The target is a DUF5626 family protein from Lactiplantibacillus.

Target sequence: MCSFTCKARATTHTYSVSEANYSWSASYKVKVVKNKIVKISNVKLHSFTGKIIGYSTAHNAKKATLTIVKSYKIVRTRIRLIATFSHGSLHVKAS

Starting antibody Fv, numbered sequentially along each chain: VH: QVQLQQSGPELVKPGASVKISCKASGYSFLPYIISWVKQRPGEGPEWIGRIVLDDGEDSSTGKFKDKATLTADKSSNTAYIHLSSLTSEDSAVYFCARWDKHPTFKYWGQGTTLTVSS VL: DIQMTQSPASLSASVGEAVTITCRLSENMFNYVAWYQQKQGKSPQLLVYRASKLGEGVPSRFSGSGSGTQFSLKINSLQPEDFGTYYCQHSFMMSFTFGGGTKLEIK

A model of the two together, with the target as the first chain:
């Protein structure tokens, strides 16, 4: 079948992560190399109510997190948009 | 249920200004975010901007920044759009709409017809 | 900014037929696309949100699909009340754009 050296398939993928709801929308990109998250990039944020006063990103090999701090009236809220990589796919959750 | 009631039709002369109202009623746990949409005859809807009734924060597209001013009266739960320096290009039906948590325009006012005629 | 190309601009079909309307976007909108029906002289009415979820009270003959840059609305087994104009609309970020519309006439 394969009469020459067979190469392993390239396993670099860039995924787009997003969430929108009544009060905010956000997106970012996650680069995965050999089934490991290596980079978060291209963060975009919008607030429909109140103001975004800051954000940060963090990741390990399996999880990427965008943390957003919003202020609405006198209340501050921390929002996390989390992407978990398992079994060759990303699973997205907001909290 | 949420209902949006708009003010009646307007017939005005070029160069004038007009103020269209949108009164929100019915129970709502979430603050009202009211959008304004322009639709000329035979054309698709065009989003102008939105206002949050709770605190009066507004934003609009660049196309409408010098044409439309969005305001709100929280005590009467009413949004307003003020259109200035009117021309025939401003003749259209103007809708208010409120979006839900998925963000879509689920609730619409009945529309206000604006005719700018010499 | 984001361009939306809706096709066809008009179509005519018989009661009982199925039709598909498409919407193509110049940028990725994930699944934040909605579909509306508008009857002459009335406000738009929500049919589909999040690309594929039916609005409250919308008949199951309507369905939406797609993600990213291409989206479709399908109407199975057309009914007389389905005539009107159909619009797609993106709702991601604070820049909302409607498609140009598809006028559906029932034979």
């Amino acid at each position: 079948m394969c009469s020459f050296t067979c190469k392993a398939r390239a396993t670099t993928h860039t995924y787009s992560v997003s969430e929108a709801n009544y009060s905010w929308s956000a997106s970012y990109k996650v680069k995965v190399v050999k089934n490991k998250i290596v980079k978060i990039s291209n963060v975009k944020l919008h607030s429909f109510t109140g103001k975004i006063i800051g954000y940060s990103t963090a990741h390990n090999a399996k999880k990427a997190t965008l943390t957003i701090v919003k202020s609405y009236k006198i209340v501050r809220t921390r929002i996390r948009l989390i992407a978990t990589f398992s079994h060759g796919s990303l699973h997205v959750k907001a909290s | 249920q949420v209902q949006l009631q708009q003010s009646g039709p307007e017939l005005v002369k070029p160069g004038a200004s007009v103020k269209i109202s949108c009164k929100a009623s019915g129970y709502s746990f979430l603050p009202y975010i009211i959008s304004w949409v322009k639709q000329r005859p035979g054309e698709g809807p065009e989003w102008i901007g939105r206002i949050v009734l709770d605190d009066g924060e507004d934003s609009s597209t660049g196309k409408f920044k010098d044409k439309a001013t969005l305001t709100a009266d929280k005590s009467s739960n009413t949004a307003y759009i003020h259109l200035s320096s009117l021309t025939s290009e401003d003749s259209a039906v103007y809708f208010c709409a409120r979006w839900d948590k998925h963000p879509t325009f689920k609730y619409w006012g009945q529309g206000t017809t604006l005719t700018v005629s010499s | 900014d984001i361009q939306m190309t809706q096709s066809p601009a008009s179509l005519s079909a018989s009661v009982g037929e199925a039709v598909t309307i498409t919407c193509r976007l110049s940028e990725n909108m994930f699944n934040y696309v909605a579909w509306y029906q508008q009857k002459q002289g009335k406000s738009p009415q929500l049919l589909v949100y999040r690309a594929s979820k039916l609005g409250e009270g919308v008949p199951s003959r309507f369905s939406g699909s797609g993600s990213g840059t291409q989206f479709s609305l399908k109407i199975n087994s057309l009914q007389p009340e389905d005539f009107g104009t159909y619009y797609c609309q993106h709702s991601f970020m604070m820049s909302f754009t409607f498609g140009g519309g598809t006028k559906l006439e029932i034979k």

Nothing here was measured: every structure and outcome is a computed prediction.

Does heavy Arg98Asn do anything to predicted binding at all? The arginine hydrogen-bonds to target Tyr22.

Prediction: Not really, it is about neutral. Asparagine makes no lasting contact, so the bond appears dispensable. The starting design remains the reference, the best so far.

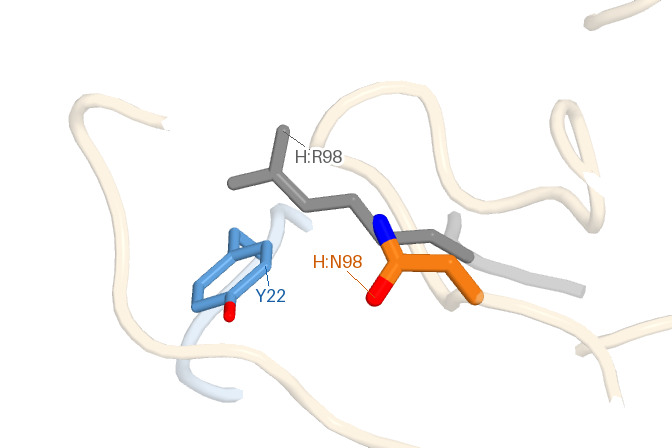
Heavy Arg98Asn beside target Tyr22, with the old side chain gray, the new one orange and the target blue. Each close-up shows one of several predicted models, with close polar atoms joined by dashes; the description keeps to bonds found in a majority of the models.

Might light Phe96His make this a weaker modelled binder? The phenylalanine only grazes target Phe48.

Prediction: Not weaker; stronger, in fact, and this becomes the reference. Histidine finds no steady partner, but light Tyr32 gains a hydrogen bond to target Ser18, while heavy Ile33 and Arg98 lose theirs to target Tyr22. The benefit may be indirect.

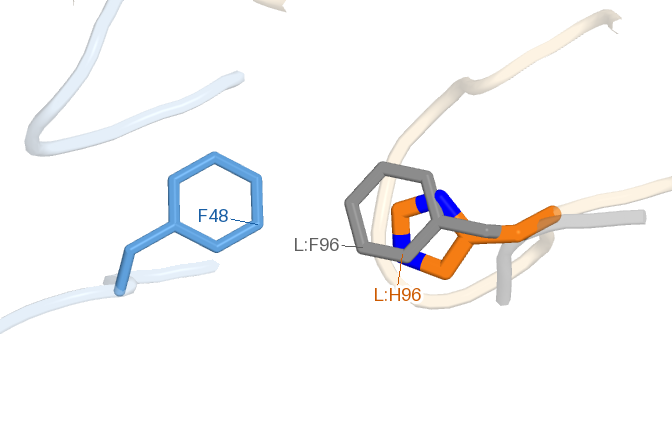
Light Phe96His beside target Phe48.

Should heavy Leu30Lys/light Tyr32Phe/light Met93Val be considered a downgrade? On the target, the leucine contacts Tyr22, the tyrosine hydrogen-bonds to Ser18 and the Ala20 backbone, and the methionine lies against Ser25, Ala26 and Lys44 through His46.

Prediction: No, a large upgrade, and all three changes carry forward. Lysine loses contact, phenylalanine covers target Ser18 through Ala20, and valine keeps only His46. Heavy Asp55 and Glu57 gain hydrogen bonds to target Tyr72 and the Gly50 backbone, respectively. The binder may sit better overall, though no single change can take the credit.

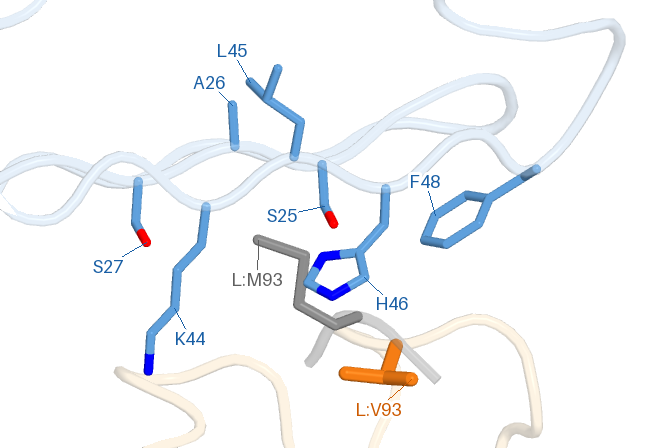
Light Met93Val with target Ser25 through Ser27, Lys44 through His46, and Phe48.

Which way does heavy Ile33Met/heavy Pro103Gly/light Phe92Pro shift expected affinity? On the target, the isoleucine touches Tyr22 and Thr49, and the proline Ala20 and Asn21. The phenylalanine covers Ser25 through Ser27 and His46, its backbone hydrogen-bonding to Ser25.

Prediction: Steeply downward, with no reliable placement on the target. Losing the aromatic ring or loosening a loop with glycine could each contribute.

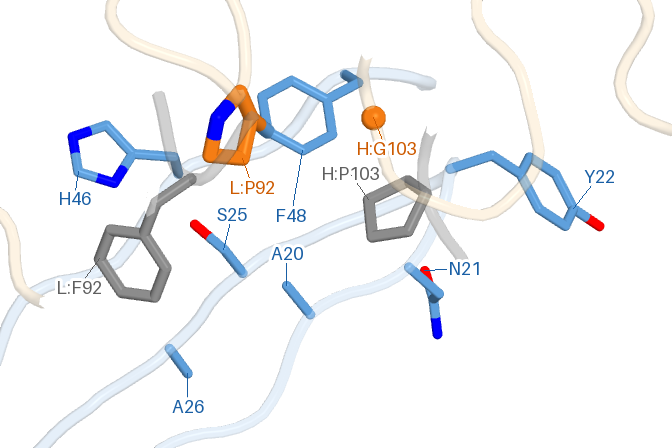
Light Phe92Pro and heavy Pro103Gly near target Ala20, Asn21, Ser25 and His46.

Does heavy Ile33Leu/heavy Asp55Glu/light Phe92Leu impair modelled binding? The isoleucine and phenylalanine have the contacts just described; the aspartate hydrogen-bonds to target Tyr72 and rests against Lys73.

Prediction: Yes, severely. Glutamate preserves the aspartate's contacts, but heavy Leu33 trades target Tyr22 for Phe48. Light Leu92 keeps the backbone bond yet packs only against target Lys44. Greasiness alone may not replace shape.

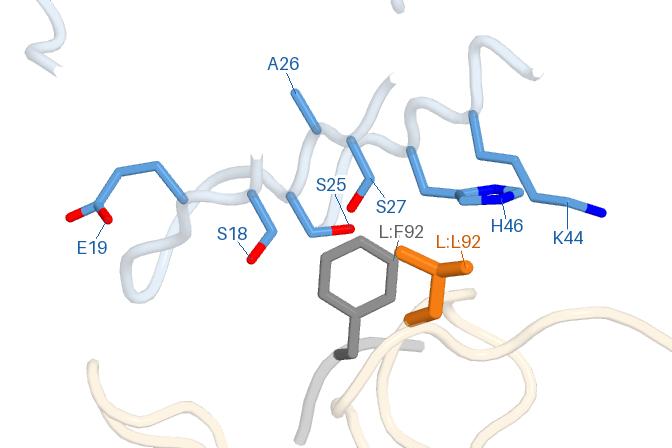
Light Phe92Leu near target Ser25 through Ser27, Lys44 and His46.

Does heavy Asp55Asn/light Phe30Trp/light Ser91Asp affect predicted binding? The aspartate meets target Tyr72 and Lys73, the phenylalanine spans target Ser16, Ser18 and Ser27, and the serine brushes target Phe48.

Prediction: Yes, it greatly weakens it, leaving the complex uncertain. A lost charge, a bulkier ring and a new charge beside an aromatic group are all plausible causes.

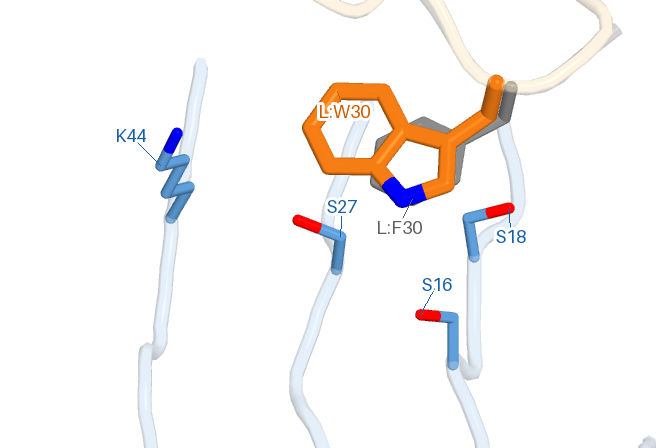
Light Phe30Trp with target Ser16, Ser18, Ser27 and Lys44.

Would light Phe92His give a weaker modelled binder? This is the phenylalanine lying over target Ser25 through Ser27 and His46.

Prediction: Yes, far weaker, with no dependable docking. Here the position changes alone, suggesting that a smaller, polar ring cannot cover these strands as phenylalanine does.

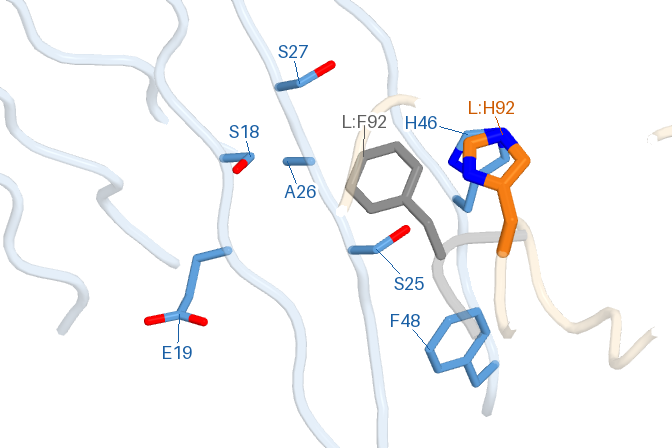
Light Phe92His overlaid on the reference's pose, near target Ser25 through Ser27 and His46.

Is light Phe32Asp/light Phe92Asn a downgrade from the reference? These rings cover target Ser18 through Ala20 and the Ser25 patch, respectively.

Prediction: Yes, a major one, and no trustworthy arrangement emerges. Small polar side chains probably sacrifice broad packing, and aspartate may also repel target Glu19.

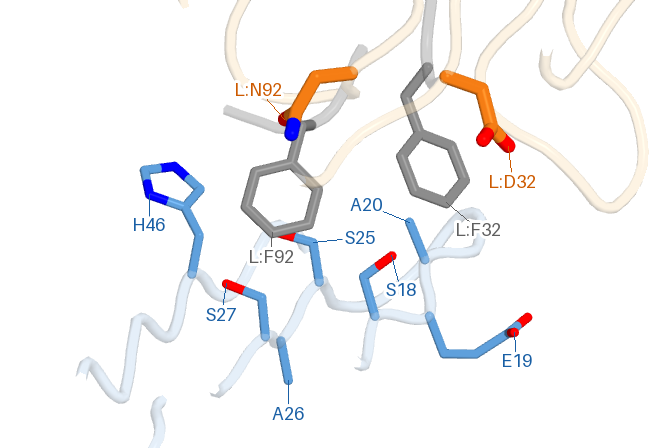
Light Phe92Asn and Phe32Asp with target Ser18 through Ala20, Ser25 through Ser27, and His46.

In which direction does light Arg50Lys move expected affinity? The arginine forms a salt bridge with target Glu19 and hydrogen-bonds to the Ala20 backbone.

Prediction: Downward. Lysine retains the salt bridge but loses the backbone bond. Arginine's branched tip can probably serve both partners at once, so charge alone seems insufficient.

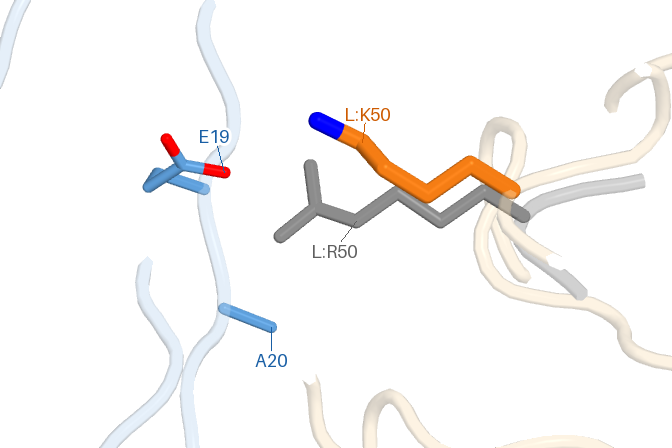
Light Arg50Lys with target Glu19 and Ala20.

Does heavy Arg50Leu harm modelled binding? This arginine, on the other chain, hydrogen-bonds to the backbone of target Phe48.

Prediction: Yes, badly. Leucine merely skims target Phe48 and Thr49. Its side chain cannot donate a hydrogen bond, which likely removes an anchor on this loop.

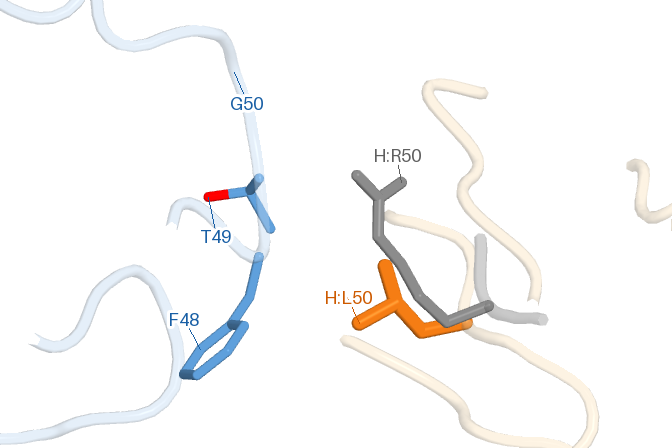
Heavy Arg50Leu with target Phe48, Thr49 and Gly50.

Does heavy Lys101Tyr/light Arg50Lys do anything to predicted binding? The lysine makes only glancing contact with target Ala20 through Tyr22; the arginine holds target Glu19 and Ala20.

Prediction: Yes, it weakens it. Tyrosine settles against target Tyr22, but light Lys50 has no steady partner. The added ring apparently cannot offset a change that already hurts alone.

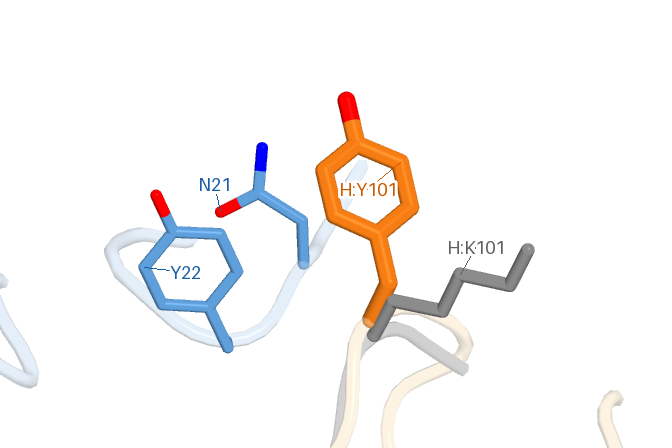
Heavy Lys101Tyr with target Asn21 and Tyr22.

Might heavy Trp99Ile/light Arg50Met/light Phe92Thr weaken modelled binding? The tryptophan contacts target Tyr22 and Phe48 and hydrogen-bonds to the Tyr22 backbone. The arginine holds target Glu19 and Ala20, and the phenylalanine covers the Ser25 patch.

Prediction: Yes, greatly, and the binder's placement is unresolved. Removing both aromatic groups and the charge probably costs too much, though their shares cannot be separated.

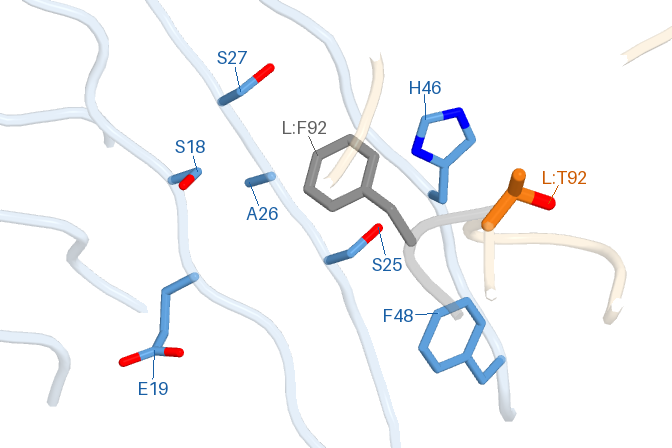
Light Phe92Thr overlaid on the reference's pose, near target Ser25 through Ser27 and His46.

Should we count heavy Pro31Ile/light Val93Trp as a downgrade? The proline rests on target Tyr22, the valine on target His46.

Prediction: Yes, a large one. Both replacements keep the same partners, so the contacts do not explain it. Crowding by tryptophan is one possibility.

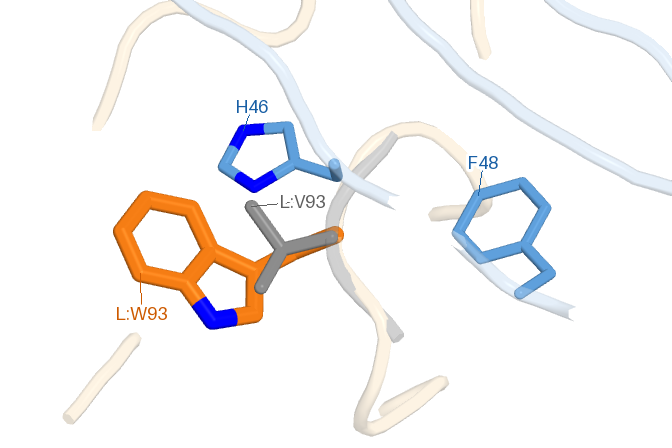
Light Val93Trp with target His46 and Phe48.

Where does heavy Ile33Tyr take expected affinity? The isoleucine touches target Tyr22 and Thr49.

Prediction: Down. Tyrosine meets target Phe48 instead, and heavy Trp99 loses its bond to the target Tyr22 backbone. The ring may be too large for this space.

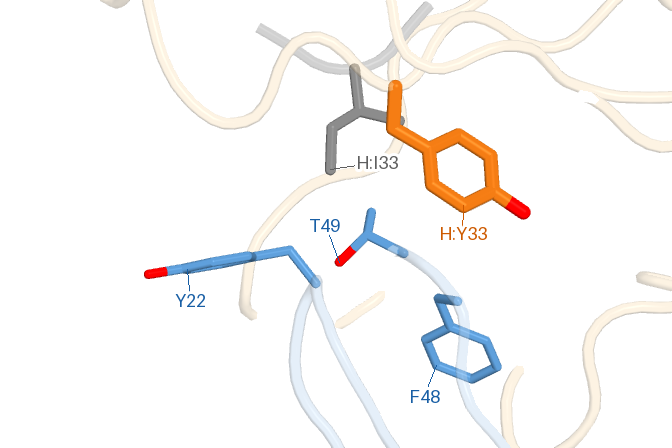
Heavy Ile33Tyr with target Tyr22, Phe48 and Thr49.

Does heavy Pro31Ser impair modelled binding? The proline leans against target Tyr22.

Prediction: No, binding is left about intact, and the reference stands. Serine makes no persistent contact, suggesting that this packing contributes little.

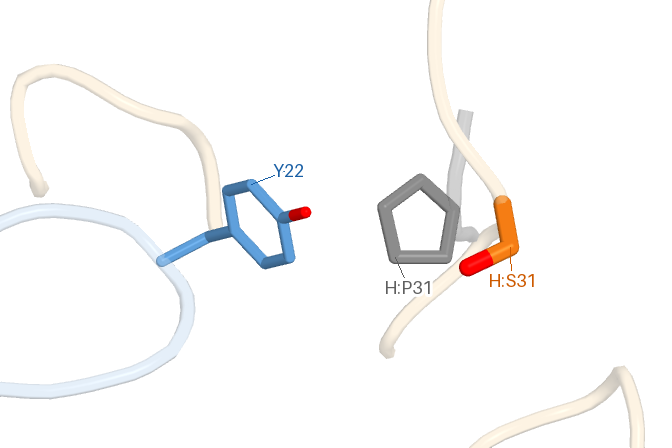
Heavy Pro31Ser beside target Tyr22.

Does heavy Ile33Leu/heavy Lys101Tyr alter predicted binding? The isoleucine contacts target Tyr22 and Thr49, while the lysine hardly reaches Ala20 through Tyr22.

Prediction: Yes, it weakens it. Leucine keeps the same partners, and tyrosine packs against target Asn21 and Tyr22. The contacts offer no explanation, and neither change is tested alone.

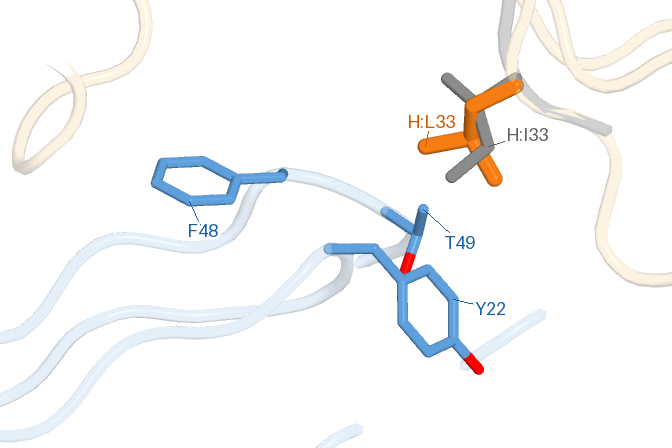
Heavy Ile33Leu with target Tyr22, Phe48 and Thr49.

Would heavy Lys30Leu/light Ser95Pro make a weaker modelled binder? Neither existing residue touches the target consistently.

Prediction: Stronger, in fact, and both changes are kept. The restored leucine regains target Tyr22, while proline makes no steady contact and may stiffen its loop. Either could be responsible.

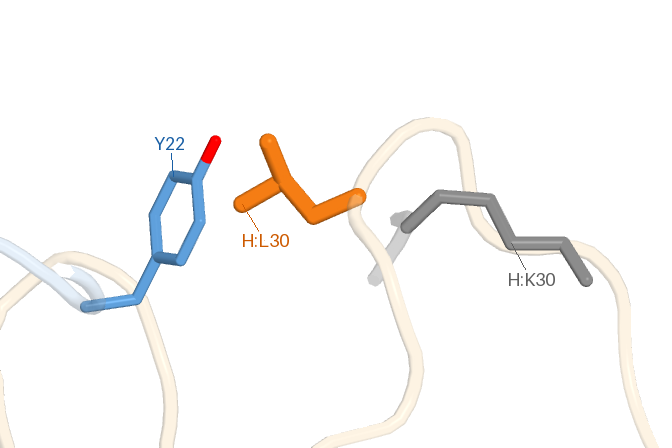
Heavy Lys30Leu beside target Tyr22.

This variant is the best overall, with a confidently modelled interface and far better predicted binding than the start. Its net changes are light Tyr32Phe/Met93Val/Ser95Pro/Phe96His.

Final sequence: VH: QVQLQQSGPELVKPGASVKISCKASGYSFLPYIISWVKQRPGEGPEWIGRIVLDDGEDSSTGKFKDKATLTADKSSNTAYIHLSSLTSEDSAVYFCARWDKHPTFKYWGQGTTLTVSS VL: DIQMTQSPASLSASVGEAVTITCRLSENMFNFVAWYQQKQGKSPQLLVYRASKLGEGVPSRFSGSGSGTQFSLKINSLQPEDFGTYYCQHSFVMPHTFGGGTKLEIK

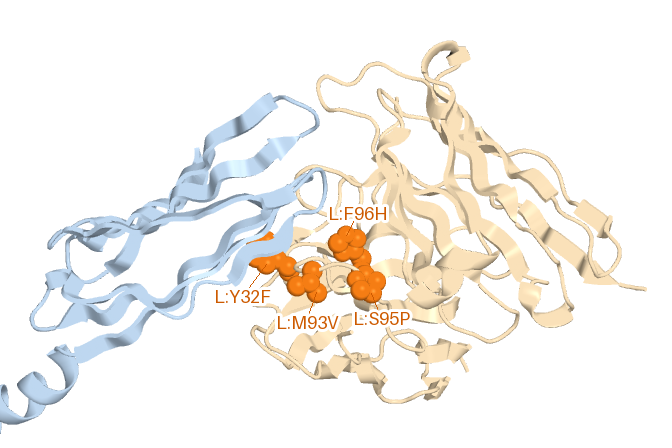
The final complex, target pale blue and binder pale orange, with side chains that differ from the start as orange spheres.

So what does this target want? Over its serine-rich strands, the predictions favor phenylalanine at light 92, with the rings at light 30 and 32 alongside, though those are never tested alone. They favor arginine at light 50, for target Glu19 and the Ala20 backbone, and at heavy 50, for the Phe48 backbone. Around target Tyr22 they favor isoleucine at heavy 33, accompanied by heavy Leu30 and Trp99. Heavy Asp55 and Glu57 supply hydrogen bonds at target Tyr72 and Gly50, and a compact valine at light 93 meets His46. Heavy 31 tolerates serine, and heavy 98 asparagine.

The predictions argue against replacing light Phe92 or either position 50 arginine, and against a bulky ring at heavy 33 or, less certainly, light 93. Even substitutions that preserve charge or hydrophobicity can lower expected affinity.